# Mutating a minibinder against a bacterial DUF86 protein

The target is a bacterial DUF86 domain-containing protein.

Target sequence: MTIDPELVTRKLLLIAADLAALGPIRARGADAYLQNWIDQAVVERYLERMVGRMIDVNYHVITGSGHPPPADYHASFVRLAEIGVLDPAFAKRIARSAGLRNRLVHDYEGLDHSKVFAALVEALEDVPQFLDRINSHIA

Starting binder: SAEEIRRLLERGIEELEQGNYKAAYELFKRAARIAHRNKLHQFNKALDKAFHQLFRAYYGPDFGKDLDEDDDDDDFFFDDDDFQ

Predicted structure:
């Protein structure tokens, strides 16, 4: 069982494109974001989509390295640390952030856009590090 | 249900075609929530396409254009609920 670097690279590029689309929204700031429903819609969809794509990469790298599939999304990030792809502290942080992000954007009642914006800021800091570590691993 | 998701997506596209962007968004979001709660992952691609139609209608035709073709062979469906 082997990693398909072309498949992984394609998913990393899709995540990077989503990050690029989110940059201007973050740059306009929290006050602008809170008053702009369409920017909120984009952030909600792209945060969810990026998390899904990162988890797809995690499962492919783990199984392509000869390990059983992880039990859930959180375990998928922790397992990458166990096999040396991610720093353990970073893996714990991004796993927690990914879970919180996904719950926030799917919480029909009481969606807190201030918390979604905070998740956007964290994603723009953490997701590029994830992309760099995965890209270094498959290189 | 699957029928309800299809109906919401269809109504949302109708609102979008009439220029009612926020109404379309609310219908798509409701469809997405139903699909998520019922683990109907077969709608993920249709939902993504619906939201991007809205985003392109609002921001212009080039928004997200390089993201139209997804590789769904290796898509992983996950439940974000931590204790099921």

Every structure and binding outcome here is computed, not measured.

## Step 1: L67Q

The binder's Leu67, in helix 4, rests against target Leu14. The L67Q variant is predicted to perform better than the starting design and becomes the reference, the design that subsequent mutations build on.

Gln67 hydrogen-bonds to target Asp18, Tyr46 and the Ala17 backbone, while binder His52 loses its bond to Tyr46. The amide probably helps by pairing with polar groups that leucine cannot satisfy.

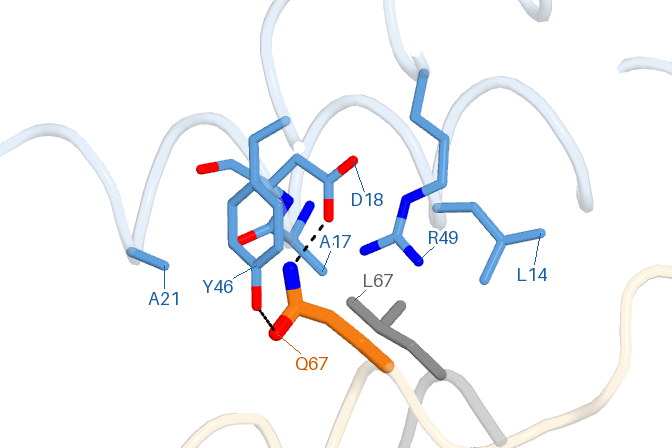
L67Q, with the old side chain in gray, the new one in orange, and target residues including Leu14, Asp18 and Tyr46 in blue. The close-ups each come from a single predicted structure, whose polar contacts are dashed; the description keeps to bonds found in a majority of the models.

## Step 2: K22R/H36D

In binder helix 2, Lys22 touches target Trp37, and His36 meets target His106 and Tyr108. With both mutations present, predicted binding appears enhanced, making this the new reference.

The binder shifts, with Arg22 still on Trp37. Asp36 keeps a hydrogen bond to His106, touches target Val105 and forms a salt bridge with target Arg101. That charge pair is a plausible cause, though neither mutation is tested alone.

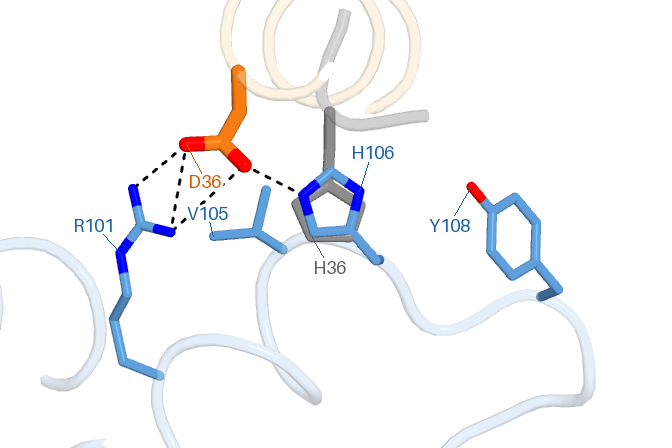
H36D beside target Arg101, Val105, His106 and Tyr108.

## Step 3: L47H/D75Q

Binder Leu47 in helix 3 and Asp75 in a loop only graze target Arg45 and Lys11, respectively. With L47H/D75Q, the binder is expected to bind less tightly, so the reference stands.

His47 has no lasting contact, and Gln75 still brushes Lys11. The binder moves and its Asp36 loses the bridge to target Arg101, suggesting an indirect cost.

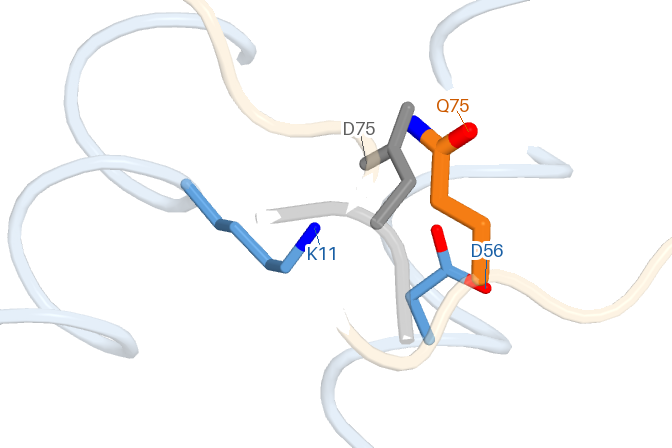
D75Q near target Lys11 and Asp56, with the old binder laid onto the new pose.

## Step 4: Y25I/A57G/D70Y

Tyr25, in binder helix 2, contacts target Trp37, Ala41 and Glu44. Binder Ala57 (helix 3) and Asp70 (a loop) have no steady partners. This variant outperforms the reference in the prediction and replaces it.

Ile25 keeps only Ala41, Gly57 makes no contact, and Tyr70 lies against target Leu13 and Leu14. Binder Arg33 also gains bonds to target His106 and Glu109. Covering the two leucines may help, but the credit cannot be divided among the mutations.

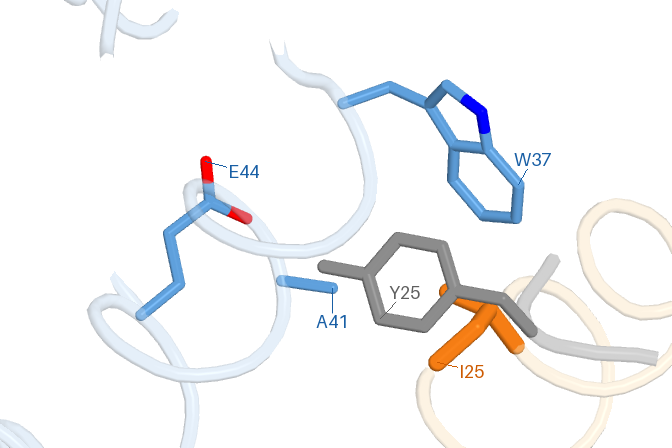
Y25I beside target Trp37, Ala41 and Glu44.

## Step 5: R37L/Y70R/D80E

Binder Arg37 (helix 2) and Asp80 (a loop) skim target His106 and Tyr59, while Tyr70 covers the target's leucine pair. Modelled binding appears unaffected by the three mutations, and they are set aside.

Leu37 settles against His106, Arg70 retains only Leu14, and Glu80 has no steady contact. Small gains and losses may cancel.

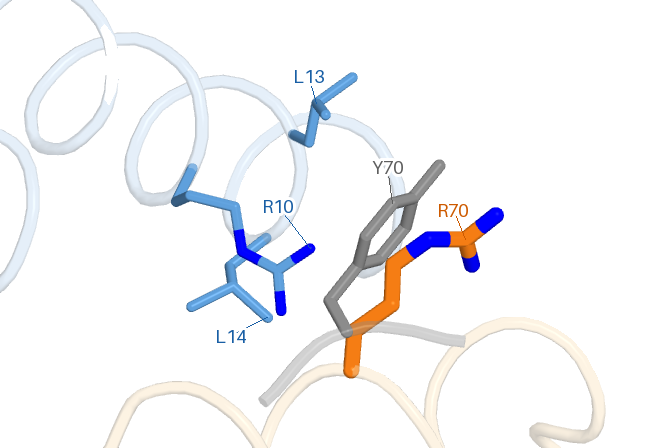
Y70R near target Arg10, Leu13 and Leu14.

## Step 6: D72M

The binder's loop residue Asp72 has no stable contact with the target. With D72M, binding is expected to be about as tight, and the reference stays.

Met72 just reaches target Arg49 and Arg53, which probably offer little to a nonpolar side chain.

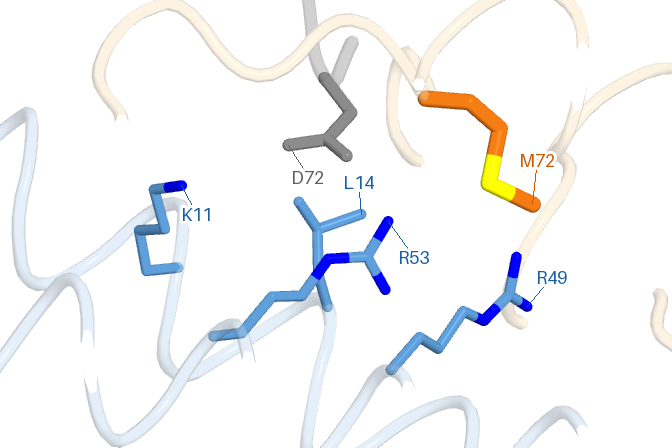
D72M near target Lys11, Leu14, Arg49 and Arg53.

## Step 7: A32L/F55D/D72M

Phe55, in binder helix 3, nestles among target Ile38, Ala41, Val42, Arg45 and Tyr46. Binder Ala32, in helix 2, grazes target Arg45 and Val105, and binder Asp72 is unengaged. The variant is predicted to perform far worse than the reference.

The binder docks differently: Asp55 has no steady partner, Leu32 meets target Leu13, and Met72 lies on target Trp37, Ile38 and Ala41. Since D72M alone is neutral, suspicion falls on the other two, especially a charge introduced at a largely hydrophobic patch.

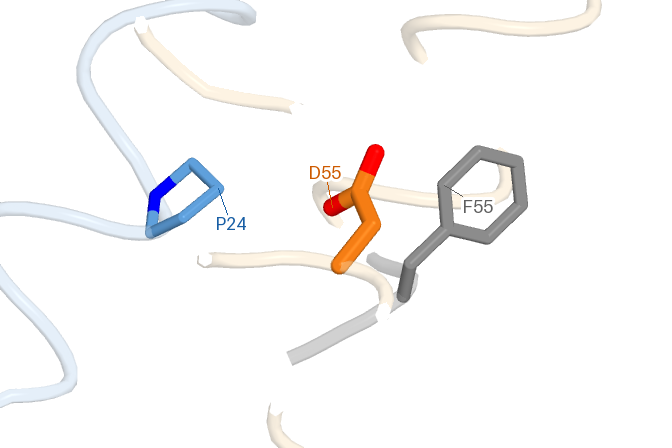
F55D with target Pro24, the old binder laid onto the new pose.

## Step 8: R33K/D66E

Arg33, in binder helix 2, engages target His106, Tyr108 and Glu109. Binder Asp66, in helix 4, brushes target Ala17 and Ala20. Computed binding appears unchanged by R33K/D66E, which is not kept.

Lys33 preserves the hydrogen bond to the His106 backbone but loses Tyr108 and Glu109, while Glu66 leans on Ala17. The lost contacts seem dispensable, or else are offset.

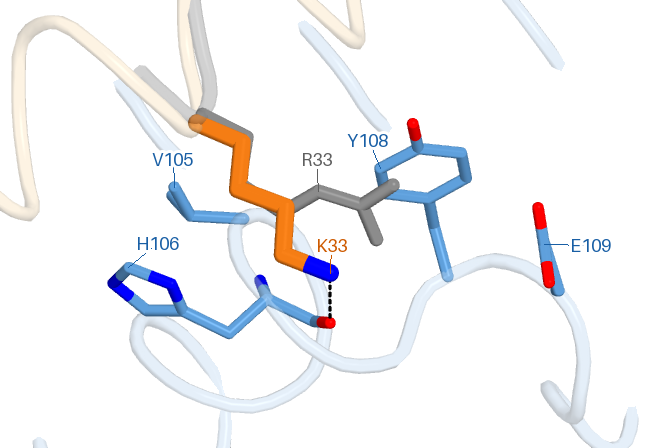
R33K beside target His106, Tyr108 and Glu109.

## Step 9: R22I/F76K

Binder Arg22 lies against target Trp37, and the binder's loop residue Phe76 has no regular partner. With R22I/F76K, the binder is expected to bind far less tightly.

Ile22 still touches Trp37, and Lys76 scarcely reaches target Lys11 and Asp56. Elsewhere, binder Tyr21, Lys29 and Asp36 lose target Trp37, Tyr108 and Arg101, respectively. Contacts at the mutated sites do not explain these wider losses.

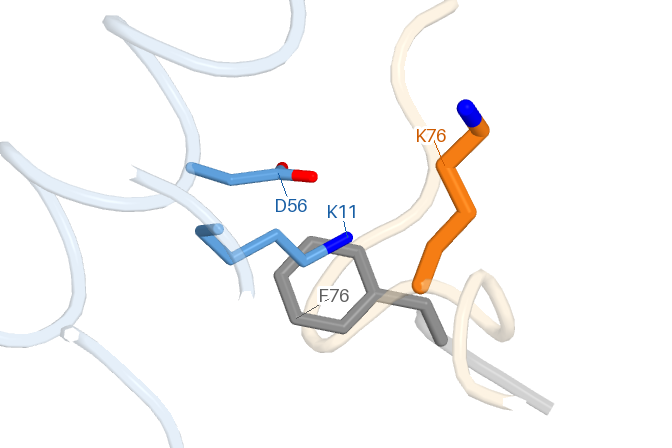
F76K near target Lys11 and Asp56, with the old binder laid onto the new pose.

## Step 10: D36H/F63W/Y70F

Binder Asp36 pairs with target Arg101. In the binder's loops, Phe63 touches target Val42 and Tyr46, and Tyr70 covers the leucines. The prediction places this variant below the reference.

Trp63 and Phe70 preserve the old contacts, but His36 retains only packing against target His106. The missing salt bridge is the likeliest cause, in line with step 2.

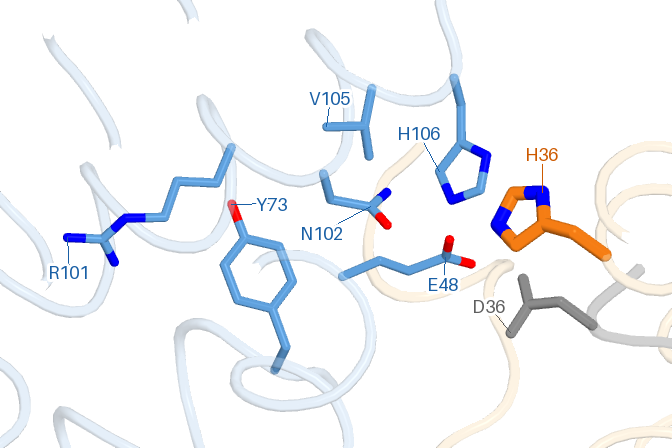
D36H among target residues including Arg101, Val105 and His106.

## Step 11: R33A/F55H

Binder Arg33 holds the target around His106, while binder Phe55 spans the patch from target Ile38 to Tyr46. With R33A/F55H present, predicted binding appears greatly diminished.

The pose shifts, Ala33 hardly reaches the target, and His55 loses target Ile38 and Ala41. Both the shortened side chain and the smaller, more polar ring could contribute.

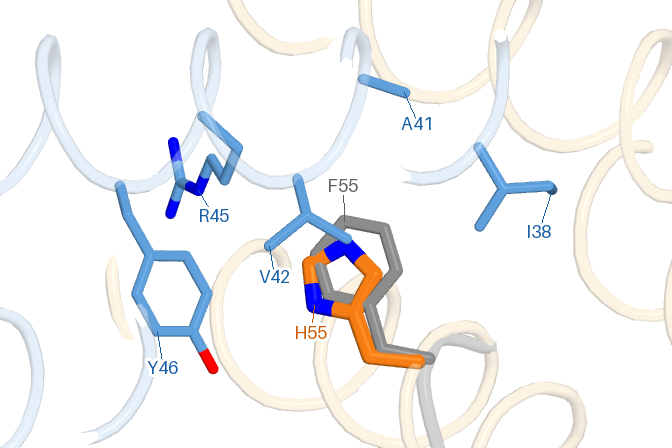
F55H among target Ile38, Ala41, Val42, Arg45 and Tyr46.

## Step 12: Y70M/F78A

Binder Tyr70 sits on target Leu13 and Leu14, and the binder's loop residue Phe78 touches target Asp56. The mutant is expected to bind about as tightly, leaving the reference in place.

Met70 covers both leucines plus target Ala17, while Ala78 loses contact. A flexible hydrophobic chain apparently serves at 70, and the ring at 78 seems to add little.

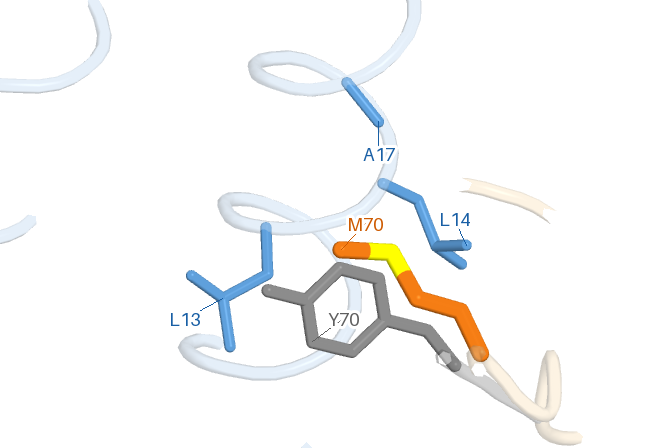
Y70M beside target Leu13, Leu14 and Ala17.

## Step 13: F63W

Binder Phe63 rests on target Val42 and Tyr46. F63W is predicted to perform on par with the reference and is not adopted.

Trp63 keeps both partners, so there seems to be room for a larger ring. That also makes it an unlikely sole cause of the decline in step 10.

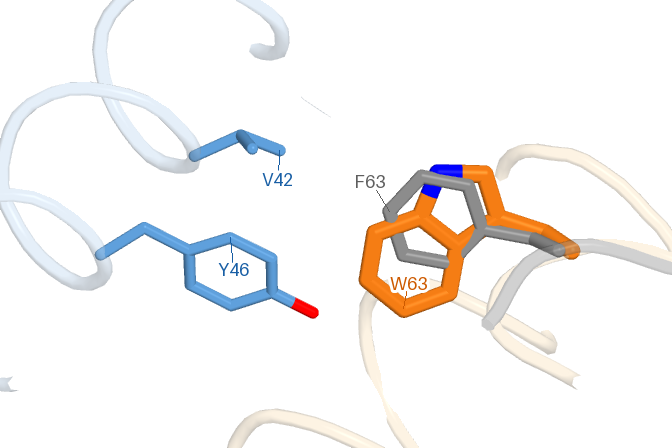
F63W against target Val42 and Tyr46.

## Step 14: F55W

Binder Phe55 fits against target Ile38, Ala41, Val42, Arg45 and Tyr46. With tryptophan in its place, modelled binding appears sharply reduced.

Trp55 loses Ile38, and binder Tyr21, Phe63 and Gln67 also give up packing contacts. This single mutation shows that the position is sensitive, probably because extra bulk disturbs the surrounding fit.

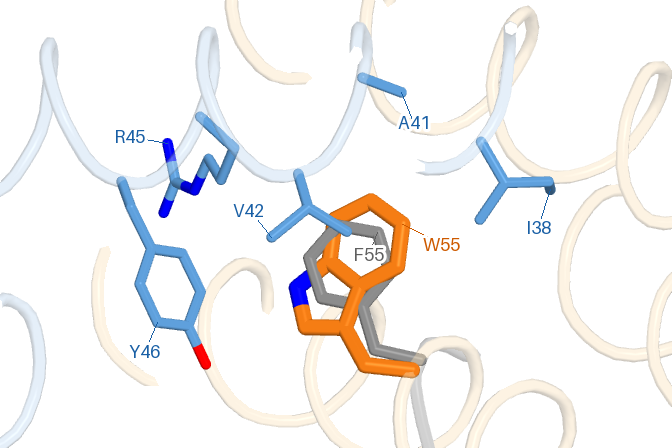
F55W among target Ile38, Ala41, Val42, Arg45 and Tyr46.

## Step 15: D36R/Q67F

Binder Asp36 bridges to target Arg101, and binder Gln67 hydrogen-bonds to target Asp18 and Tyr46. With D36R/Q67F, much weaker binding is expected.

The binder shifts, with Arg36 pairing with target Glu48 and Phe67 lying on target Arg49. The new contacts apparently cannot replace the two sets of polar bonds, though each mutation's share is unknown.

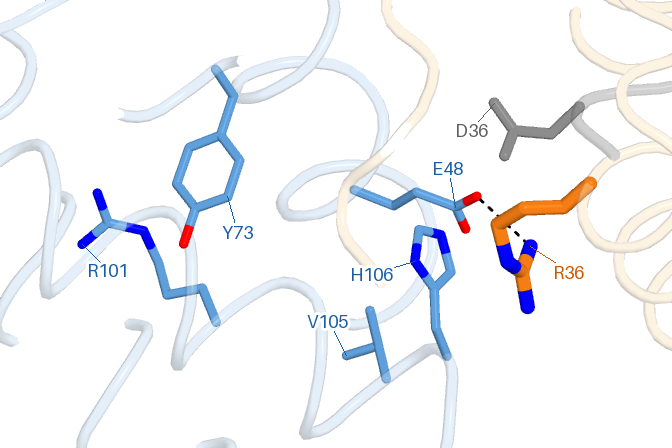
D36R near target Glu48, Arg101 and His106.

## Step 16: F76R

Binder Phe76 makes no lasting contact with the target. The F76R variant comes out level with the reference in the prediction and is set aside.

Arg76 is equally unengaged. Tolerance of a positive charge here hints that R22I does the damage in step 9, although lysine and arginine need not behave alike.

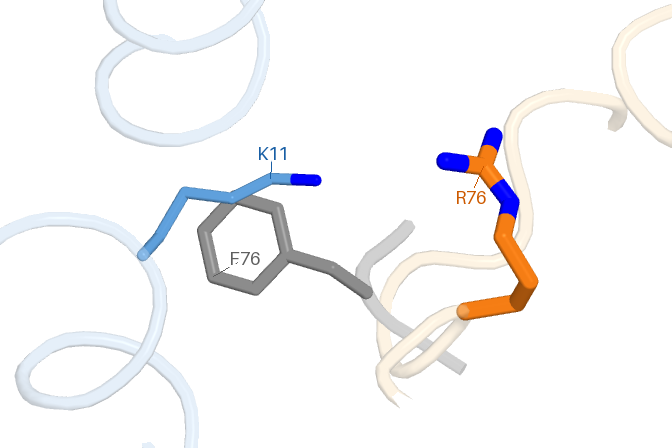
F76R with target Lys11.

## Step 17: F55Y/D72Q/Q84F

Binder Phe55 occupies its hydrophobic patch, while the binder's loop residues Asp72 and Gln84 have no steady partners. With these mutations, computed binding appears strongly diminished.

Gln72 and Phe84 remain unengaged. Tyr55 hydrogen-bonds to the target's Ala41 backbone but loses target Ile38 and Arg45, and binder Arg33 loses its polar bonds. The added hydroxyl is the main suspect, though it is not tested alone.

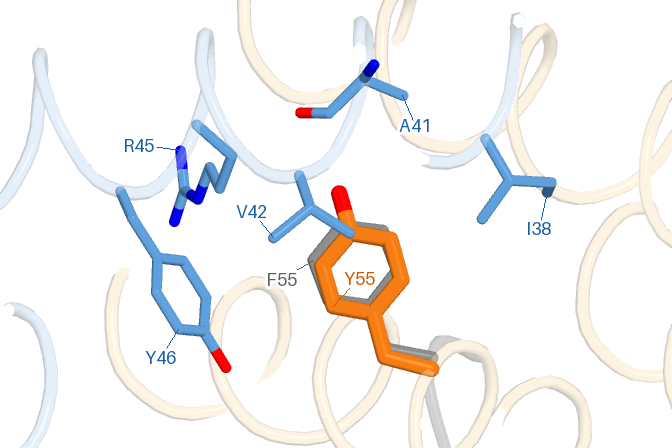
F55Y among target Ile38, Ala41, Val42, Arg45 and Tyr46.

## What this target wants from a binder

The best design is the reference from step 4, carrying K22R/Y25I/H36D/A57G/L67Q/D70Y. It is predicted to bind far better than the start, with a confidently modelled interface.

Final binder: SAEEIRRLLERGIEELEQGNYRAAIELFKRAARIADRNKLHQFNKALDKAFHQLFRGYYGPDFGKDQDEYDDDDDFFFDDDDFQ

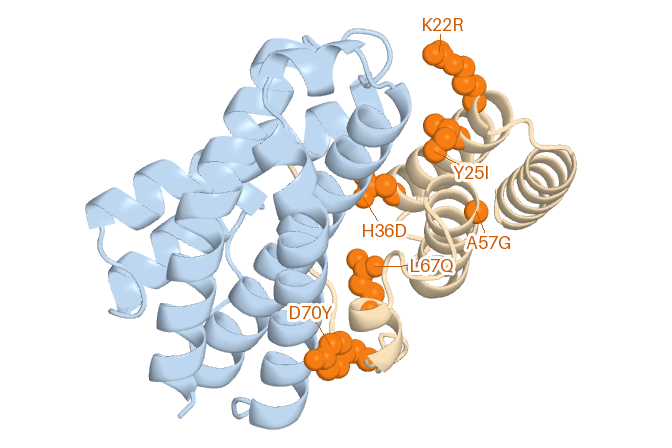
The final complex, with the target in pale blue, the binder in pale orange, and side chains that differ from the start as orange spheres.

The predictions favor phenylalanine at binder position 55, against target Ile38, Ala41, Val42, Arg45 and Tyr46, flanked by binder Phe51, Tyr58, Tyr59 and Phe63. Tryptophan is tolerated at 63 but not at 55, and every variant with aspartate, histidine or tyrosine at 55 also fares far worse, though those carry other mutations.

Around this core, they favor matched polar groups: glutamine at 67 for target Asp18 and Tyr46 and, judging from combined mutations, aspartate at 36 for target Arg101. Less certainly, they favor arginine or lysine at 33 for target His106, arginine at 22 beside target Trp37, and a sizeable side chain at 70 over target Leu14.

The loop mutations tested alone at 72 and 76 bring no predicted gain. The changes to avoid are those that alter the ring at 55 or strip the polar pairings at 36 and 67.